Client: The target is a transcription regulator from Lactobacillales, possibly just one domain: MNQQKRLLKIMEELKKKKSLSLRDIIELTNSSRDTARRDTIKLSDNNLVVRNYGGISLVNSFNKIDGYLDRTNNMTQIKKN
The starting binder is an antibody Fv: VH: QVQLVQSGAEVKKPGSSVKVSCKASGGYLSIIIISWVRQAPGQGLEWMGWILSVLGMTNYAQKFQGRVIITADESSNTAYMELNSLKSEDTAVYYCAKVGNLDDDDYSGESTVALYIWGQGTMVTVSS VL: DIVLTQTPLSLPVSLGDQASISCRSSQSLLNSNGNNLLHWYLQKPGQSPKLLIYKASNRLSGVPDRFSGSGSGTDFTLKISRVEAEDLGVYFCSQSLQGPLFTFGAGTKLELK

Structure prediction before any mutation:
Amino acid sequence: MNQQKRLLKIMEELKKKKSLSLRDIIELTNSSRDTARRDTIKLSDNNLVVRNYGGISLVNSFNKIDGYLDRTNNMTQIKKN
Amino acid sequence: QVQLVQSGAEVKKPGSSVKVSCKASGGYLSIIIISWVRQAPGQGLEWMGWILSVLGMTNYAQKFQGRVIITADESSNTAYMELNSLKSEDTAVYYCAKVGNLDDDDYSGESTVALYIWGQGTMVTVSS
Amino acid sequence: DIVLTQTPLSLPVSLGDQASISCRSSQSLLNSNGNNLLHWYLQKPGQSPKLLIYKASNRLSGVPDRFSGSGSGTDFTLKISRVEAEDLGVYFCSQSLQGPLFTFGAGTKLELK
């Protein structure tokens, strides 16, 4: 699993759970501790998560209610291959 | 490091639409927060909205709600800003900019952000 | 929305002068961790804005030390100890307390007398 796919998987899980431990990330991505740590740094460098004791959490502006806001607009705005 | 390259200048008629592209290199667009900011000639900077495609999230400034659509295409690593129902007042340079974390704040529930990587800008002229 | 008010809007100087630019916020820009989420940009003619100072007082790497930022809460200042020709342009303050939502001051044009 390349880094981009690991990062997407981590973010999808964070959307549900708001926080993940480093162990959670290792299990989720089937990766080494060093790989998981590098992935968390990449997400933090892009302002998606903050590092906290034992793991990461979504930045507060994304941590609230899952946008029920709505989100029908968001679904039509992302184009996939 | 991430770079943002925008599409070329456009001349448009009132009532038409424009779609500006912003291609990212050196990073994954899906995990990059892209803001759009415009600047009318001789005027200040005006934030228009942002997208974070991995979470399926967009947010638009009130002024542009209903006229602006911000999208992303993962396959081309490109973000887009479309502005509809153009008026002469929409004549401006349009920028995309990457939001970035500028400090290591490991134990904060909040992150420090600024617009530190900017595209080169796209001039859009609206005239009859 | 948070409103940022810059003064002056135009600042004519001679090279070598000290320059001082004010940014005032309609509400406090301190976050829960005590960081002031106020940033300064310089835009030269025909160029994109460039970040100079983040979190009120931190110079971005490569920014000369003649630039200094100060202030807290609602009142912020950018100072240039000795203006050089390369410093001319428009300076904007910006807030990111509602990040990733941003707002900007109207700008201060630093120009020769």
How does it sit?

Consultant: The structures, and every verdict on binding, are computed rather than measured. Numbering runs sequentially along each chain. Heavy Tyr28 and Ile31 lie against target Leu7, while heavy Ile33 and CDR-H2 cover a hydrophobic patch including target Met11, Leu48 and Phe62. CDR-H3 meets the more polar target Ser44, Asp45, Asn47 and Arg51.

Client: What do heavy Y28T, M57S and D106E do?

Consultant: They are predicted to weaken binding. Originally, heavy Tyr28 hydrogen-bonds to target Gln3, heavy Met57 rests on target Phe62, and heavy Asp106 pairs with target Arg51. The variant cannot be placed reliably, so the cause stays uncertain.

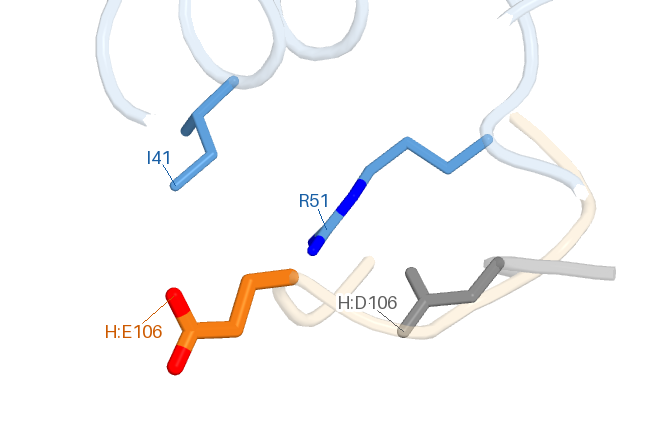
Heavy D106E, overlaid on the earlier pose near target Ile41 and Arg51, with the old side chain gray, the new orange and target residues blue. The close-ups each come from a single predicted structure, whose polar contacts are dashed; the text follows the consensus of the predictions, so the two can differ.

Client: And heavy I32L with D104T?

Consultant: A predicted gain, making this the current lead. Heavy Leu32 settles against target Asn46, which isoleucine only grazes, while heavy position 104 has no steady contact either way. Leucine's shape may fit better, but neither edit is isolated.

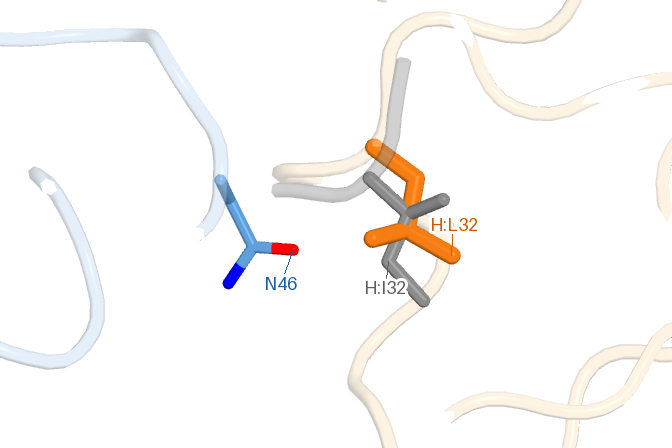
Heavy I32L beside target Asn46.

Client: What about heavy Y28L and N59S with light L101I?

Consultant: That is inferior by the score. Heavy Leu28 holds target Gln4 but loses tyrosine's contacts with target Gln3 and Leu7. Heavy Ser59 drops a hydrogen bond to target Thr72, and light Ile101 a faint touch on target Tyr68. Any of these could contribute.

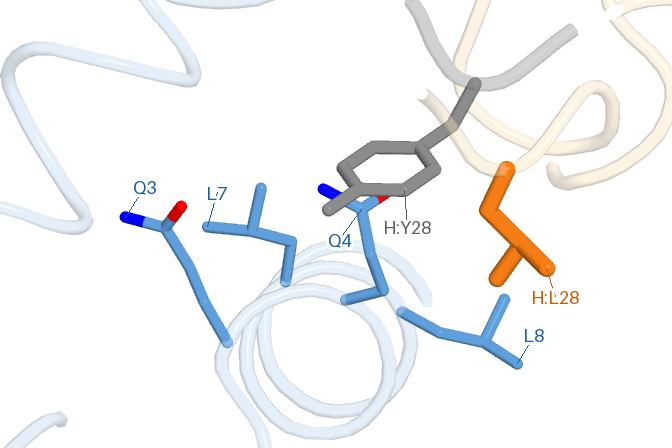
Heavy Y28L with target Gln3, Gln4, Leu7 and Leu8.

Client: Heavy S111N alone?

Consultant: It is predicted to strengthen binding greatly and joins the current lead. By this point, heavy Ser111 only brushes target Val59. Asparagine hydrogen-bonds to target Asn47 and the Val49 backbone, probably because its amide reaches further and can both donate and accept. The pose shifts, and heavy Asn101 gains hydrogen bonds to target Ser44, although heavy Tyr28 loses its bond to target Gln3.

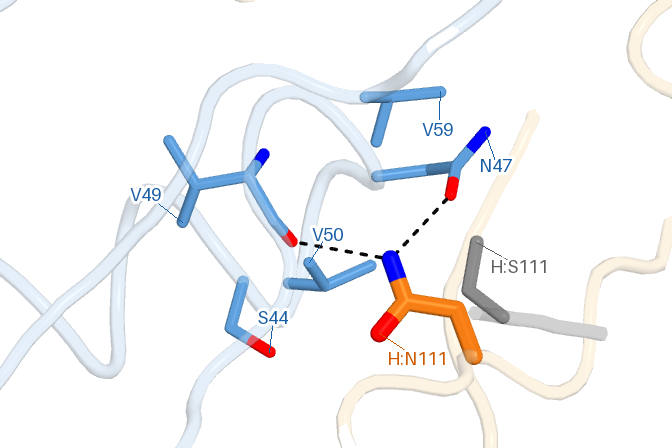
Heavy S111N near target Ser44, Asn47 and Val49, with the old binder overlaid on the new pose.

Client: How do heavy G100Q, D106E and S108P fare?

Consultant: They are expected to enhance affinity, and all carry forward. Marginal contacts become definite: heavy Gln100 hydrogen-bonds to the target Asp45 backbone, heavy Glu106 forms a salt bridge with target Arg37, and heavy Pro108 leans on target Arg51. Replacing glycine and adding proline may also stiffen the loop. The credit belongs to the set.

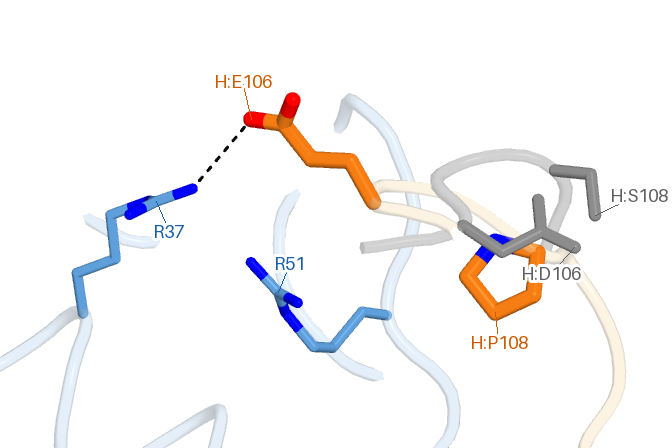
Heavy D106E and S108P with target Arg37 and Arg51.

Client: What does heavy T58E do?

Consultant: Predicted binding is about unchanged, so the current lead stays. Threonine skims target Met75, whereas glutamate's backbone hydrogen-bonds to target Gln77. The added charge finds no evident partner.

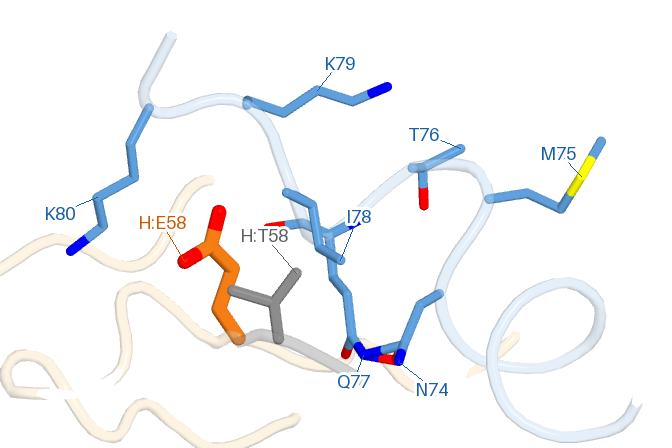
Heavy T58E alongside target Asn74 through Lys80.

Client: And heavy L32M, L55Y and G109R?

Consultant: They are about level by the score and are not kept. In a shifted pose, heavy Tyr55 retains leucine's partners, adds target Leu58 and Ile65, and hydrogen-bonds to the backbones of target Met11 and Lys15. Heavy positions 32 and 109 make only glancing contact before and after. A busier interface need not mean tighter predicted binding.

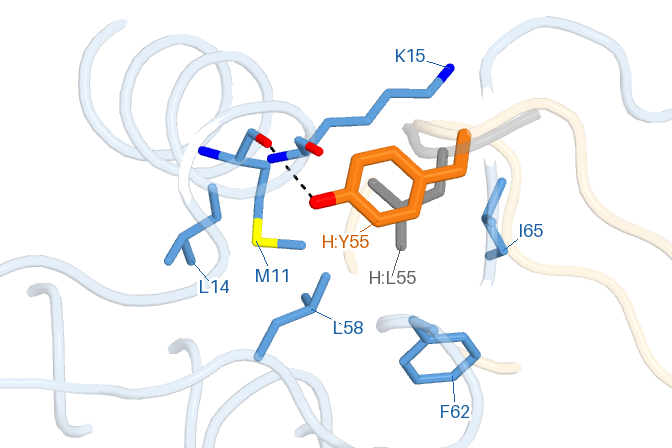
Heavy L55Y among target Met11, Lys15, Leu58, Phe62 and Ile65.

Client: What happens with heavy L52A?

Consultant: Expected affinity hardly moves, and the current lead stands. Alanine gives up leucine's packing against target Leu48 and Phe62. Neighbours may compensate, since heavy Val54 now reaches target Leu48 and heavy Ile51 meets target Ile78.

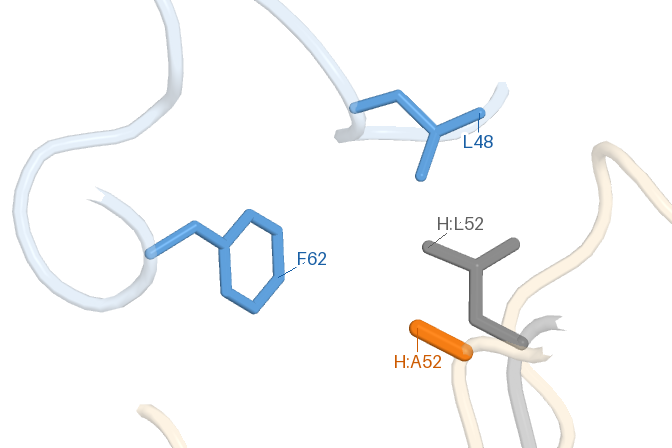
Heavy L52A with target Leu48 and Phe62.

Client: Suppose heavy L52A comes with S30Y and G56E?

Consultant: Again there is no clear predicted change, and nothing carries forward. Heavy Tyr30 rests on target Leu8, which serine barely reaches. Heavy Glu56 replaces glycine's faint contact with a backbone hydrogen bond to target Ile78 and a salt bridge to target Lys80. Heavy Ala52 loses its packing and the pose shifts. The contacts don't explain why the additions bring no advantage.

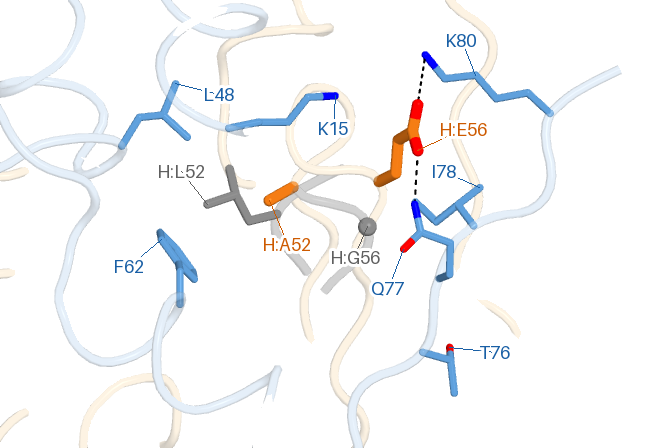
Heavy G56E and L52A with target Leu48, Phe62, Ile78 and Lys80.

Client: How about heavy L55V?

Consultant: It is predicted to bind more weakly. Leucine spans target Met11, Lys15 and Phe62, while valine keeps only Lys15. Both are hydrophobic, so reach seems to matter here.

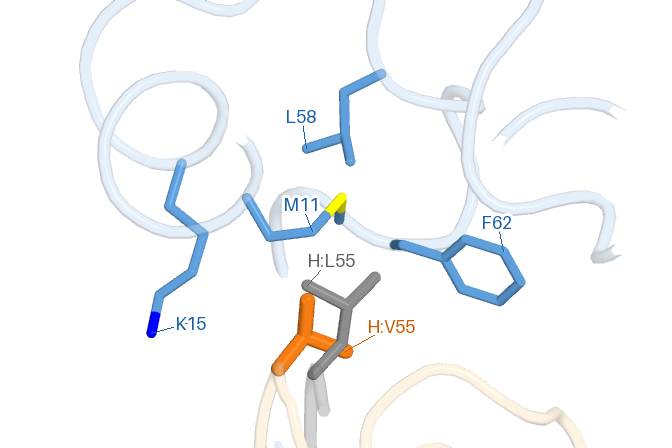
Heavy L55V with target Met11, Lys15, Leu58 and Phe62.

Client: Heavy S53N together with N101S?

Consultant: A large predicted loss. Unlike asparagine, heavy Ser101 neither nestles against target Ser44 nor hydrogen-bonds to its side chain, and new bonds to target Asn47 in the shifted pose apparently fail to compensate. Heavy position 53 has no steady contact either way, but its edit could affect loop shape.

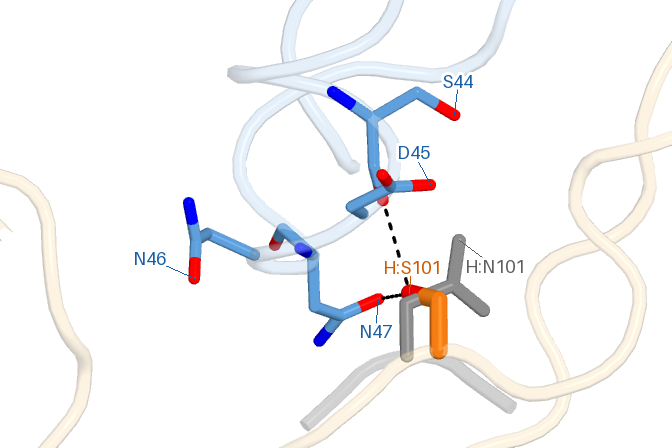
Heavy N101S alongside target Ser44 through Asn47.

Client: What of the trial with heavy M57Q, E106W and N111M?

Consultant: It is expected to reduce affinity sharply. Heavy Gln57 trades packing against target Phe62 for a hydrogen bond to target Asn63, and heavy Trp106 loses the salt bridge to target Arg37. Heavy Met111 touches target Asn47 and Val59 without asparagine's hydrogen bonds. The pose moves and heavy Asn101 loses its bonds to target Ser44, suggesting that these polar contacts support one another.

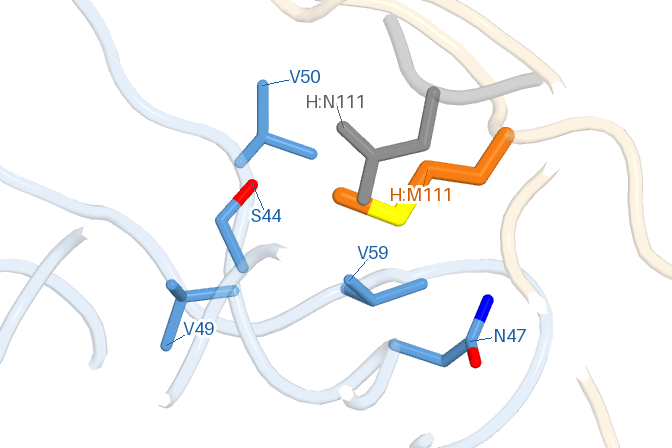
Heavy N111M with target Ser44, Asn47, Val49 and Val59.

Client: And heavy Y28T with M57A?

Consultant: The pair is predicted to weaken binding. Heavy Thr28 gains hydrogen bonds to target Gln4 and exchanges target Leu7 for Leu8, while heavy Ala57 loses methionine's contact with target Phe62. The smaller side chains probably bury less surface, though their effects cannot be separated.

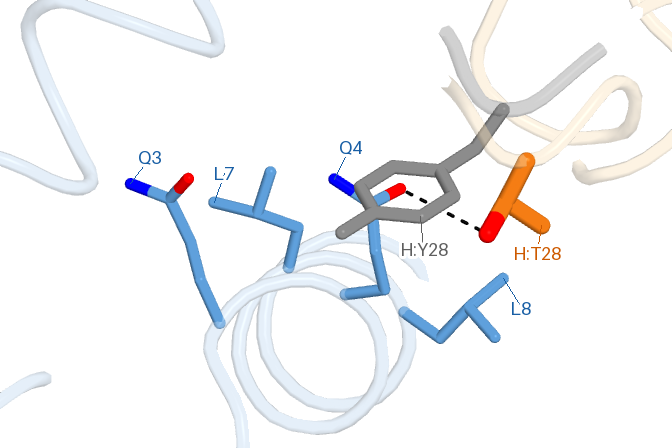
Heavy Y28T with target Gln3, Gln4, Leu7 and Leu8.

Client: What comes of heavy L52Y and S53I?

Consultant: They are far inferior by the score. Heavy Tyr52 keeps target Leu48 and Phe62 and adds a hydrogen bond to the Leu48 backbone. However, heavy Tyr28, Ile31 and Leu55 lose target Leu7, Leu48 and Met11, respectively. Crowding is plausible, but the neutral heavy L52A shows the same losses, so they do not explain the drop.

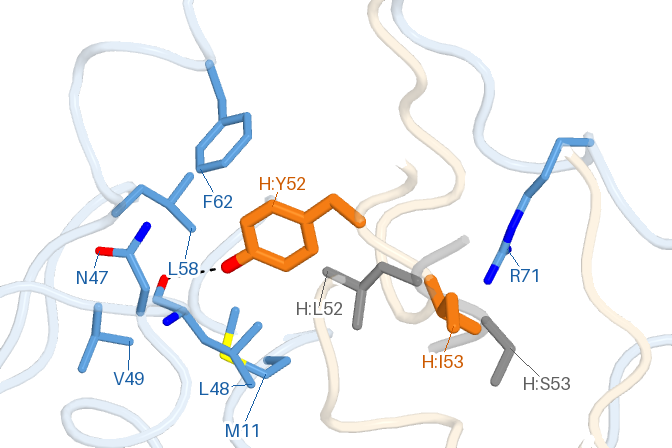
Heavy L52Y and S53I near target Met11, Leu48 and Phe62.

Client: Heavy N101D, P108D and V113N?

Consultant: That variant is predicted to bind much more weakly. Heavy Asp101 loses asparagine's hydrogen bonds to target Ser44 and puts a negative charge beside target Asp45, which may repel it. Heavy Asp108 scarcely reaches proline's partner, target Arg51, and heavy Asn113 swaps packing against target Asn47 for a hydrogen bond. No single edit can be blamed.

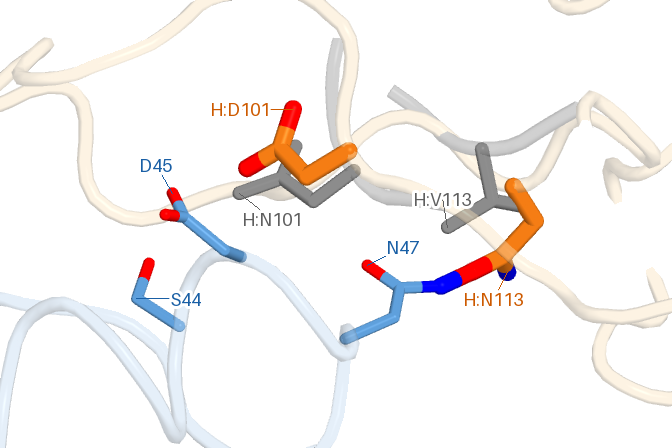
Heavy N101D and V113N with target Ser44, Asp45 and Asn47.

Client: How do heavy V54S and Y107D compare?

Consultant: They bring a large predicted loss. Heavy Ser54 keeps target Met11 but loses Leu8, and heavy Asp107 gives up tyrosine's packing against target Asn52 and Tyr53. As the pose shifts, heavy Asn101 and Asn111 each lose hydrogen bonding. Both edits remove nonpolar surface, so either may contribute.

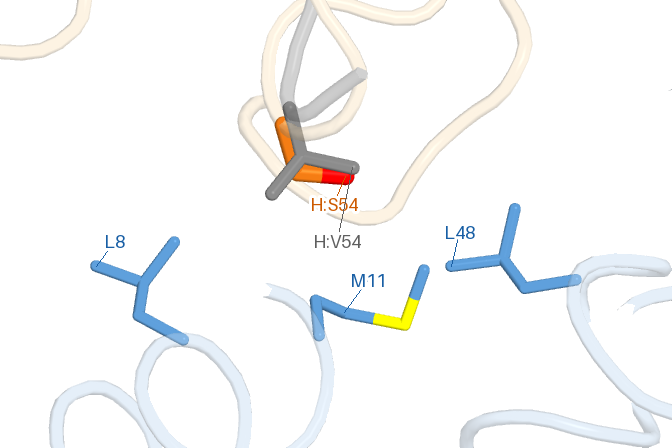
Heavy V54S with target Leu8, Met11 and Leu48.

Client: Which design is best overall?

Consultant: The one carrying heavy I32L, G100Q, D104T, D106E, S108P and S111N. It is predicted to bind far more tightly than the start, with a confidently modelled interface.
Its sequence: VH: QVQLVQSGAEVKKPGSSVKVSCKASGGYLSILIISWVRQAPGQGLEWMGWILSVLGMTNYAQKFQGRVIITADESSNTAYMELNSLKSEDTAVYYCAKVQNLDTDEYPGENTVALYIWGQGTMVTVSS VL: DIVLTQTPLSLPVSLGDQASISCRSSQSLLNSNGNNLLHWYLQKPGQSPKLLIYKASNRLSGVPDRFSGSGSGTDFTLKISRVEAEDLGVYFCSQSLQGPLFTFGAGTKLELK

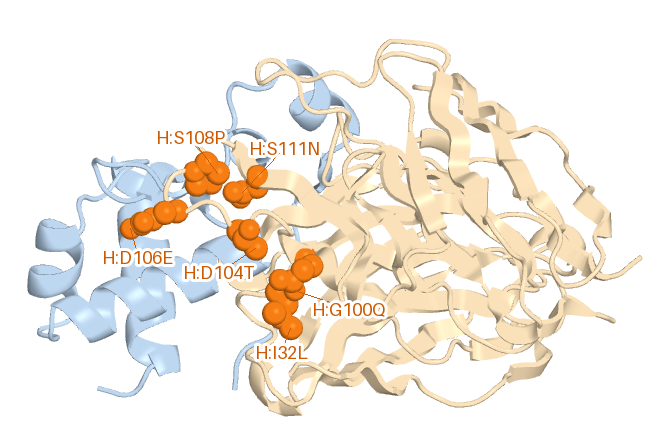
The whole final complex, with the target pale blue, the binder pale orange and side chains that differ from the start as orange spheres.

Client: So what does this target want from a binder?

Consultant: The predictions favor hydrophobic cover beside a precise polar network. Heavy Tyr28, Ile31, Ile33, Trp50, Val54, Leu55 and Met57 cover target Leu7, Leu8, Met11, Leu48 and Phe62. Heavy position 55 appears to need at least leucine's reach, whereas 52 tolerates alanine.

In CDR-H3, they favor neutral amides at heavy 100, 101 and 111, facing the target stretch from Ser44 to Val49, with the clearest evidence for heavy Asn111. Less directly, they support an acid at heavy 106 for target Arg37, and ring side chains at heavy 107 and 108 against target Arg51 through Tyr53.

They disfavor shortening heavy 55 and, judging from combined edits, shrinking heavy 28, 54 or 57, enlarging 52 and 53 together, replacing the amides at 101 or 111, and placing acids at 107 or 108. Extra contacts around heavy 56 and 58 bring no clear predicted gain.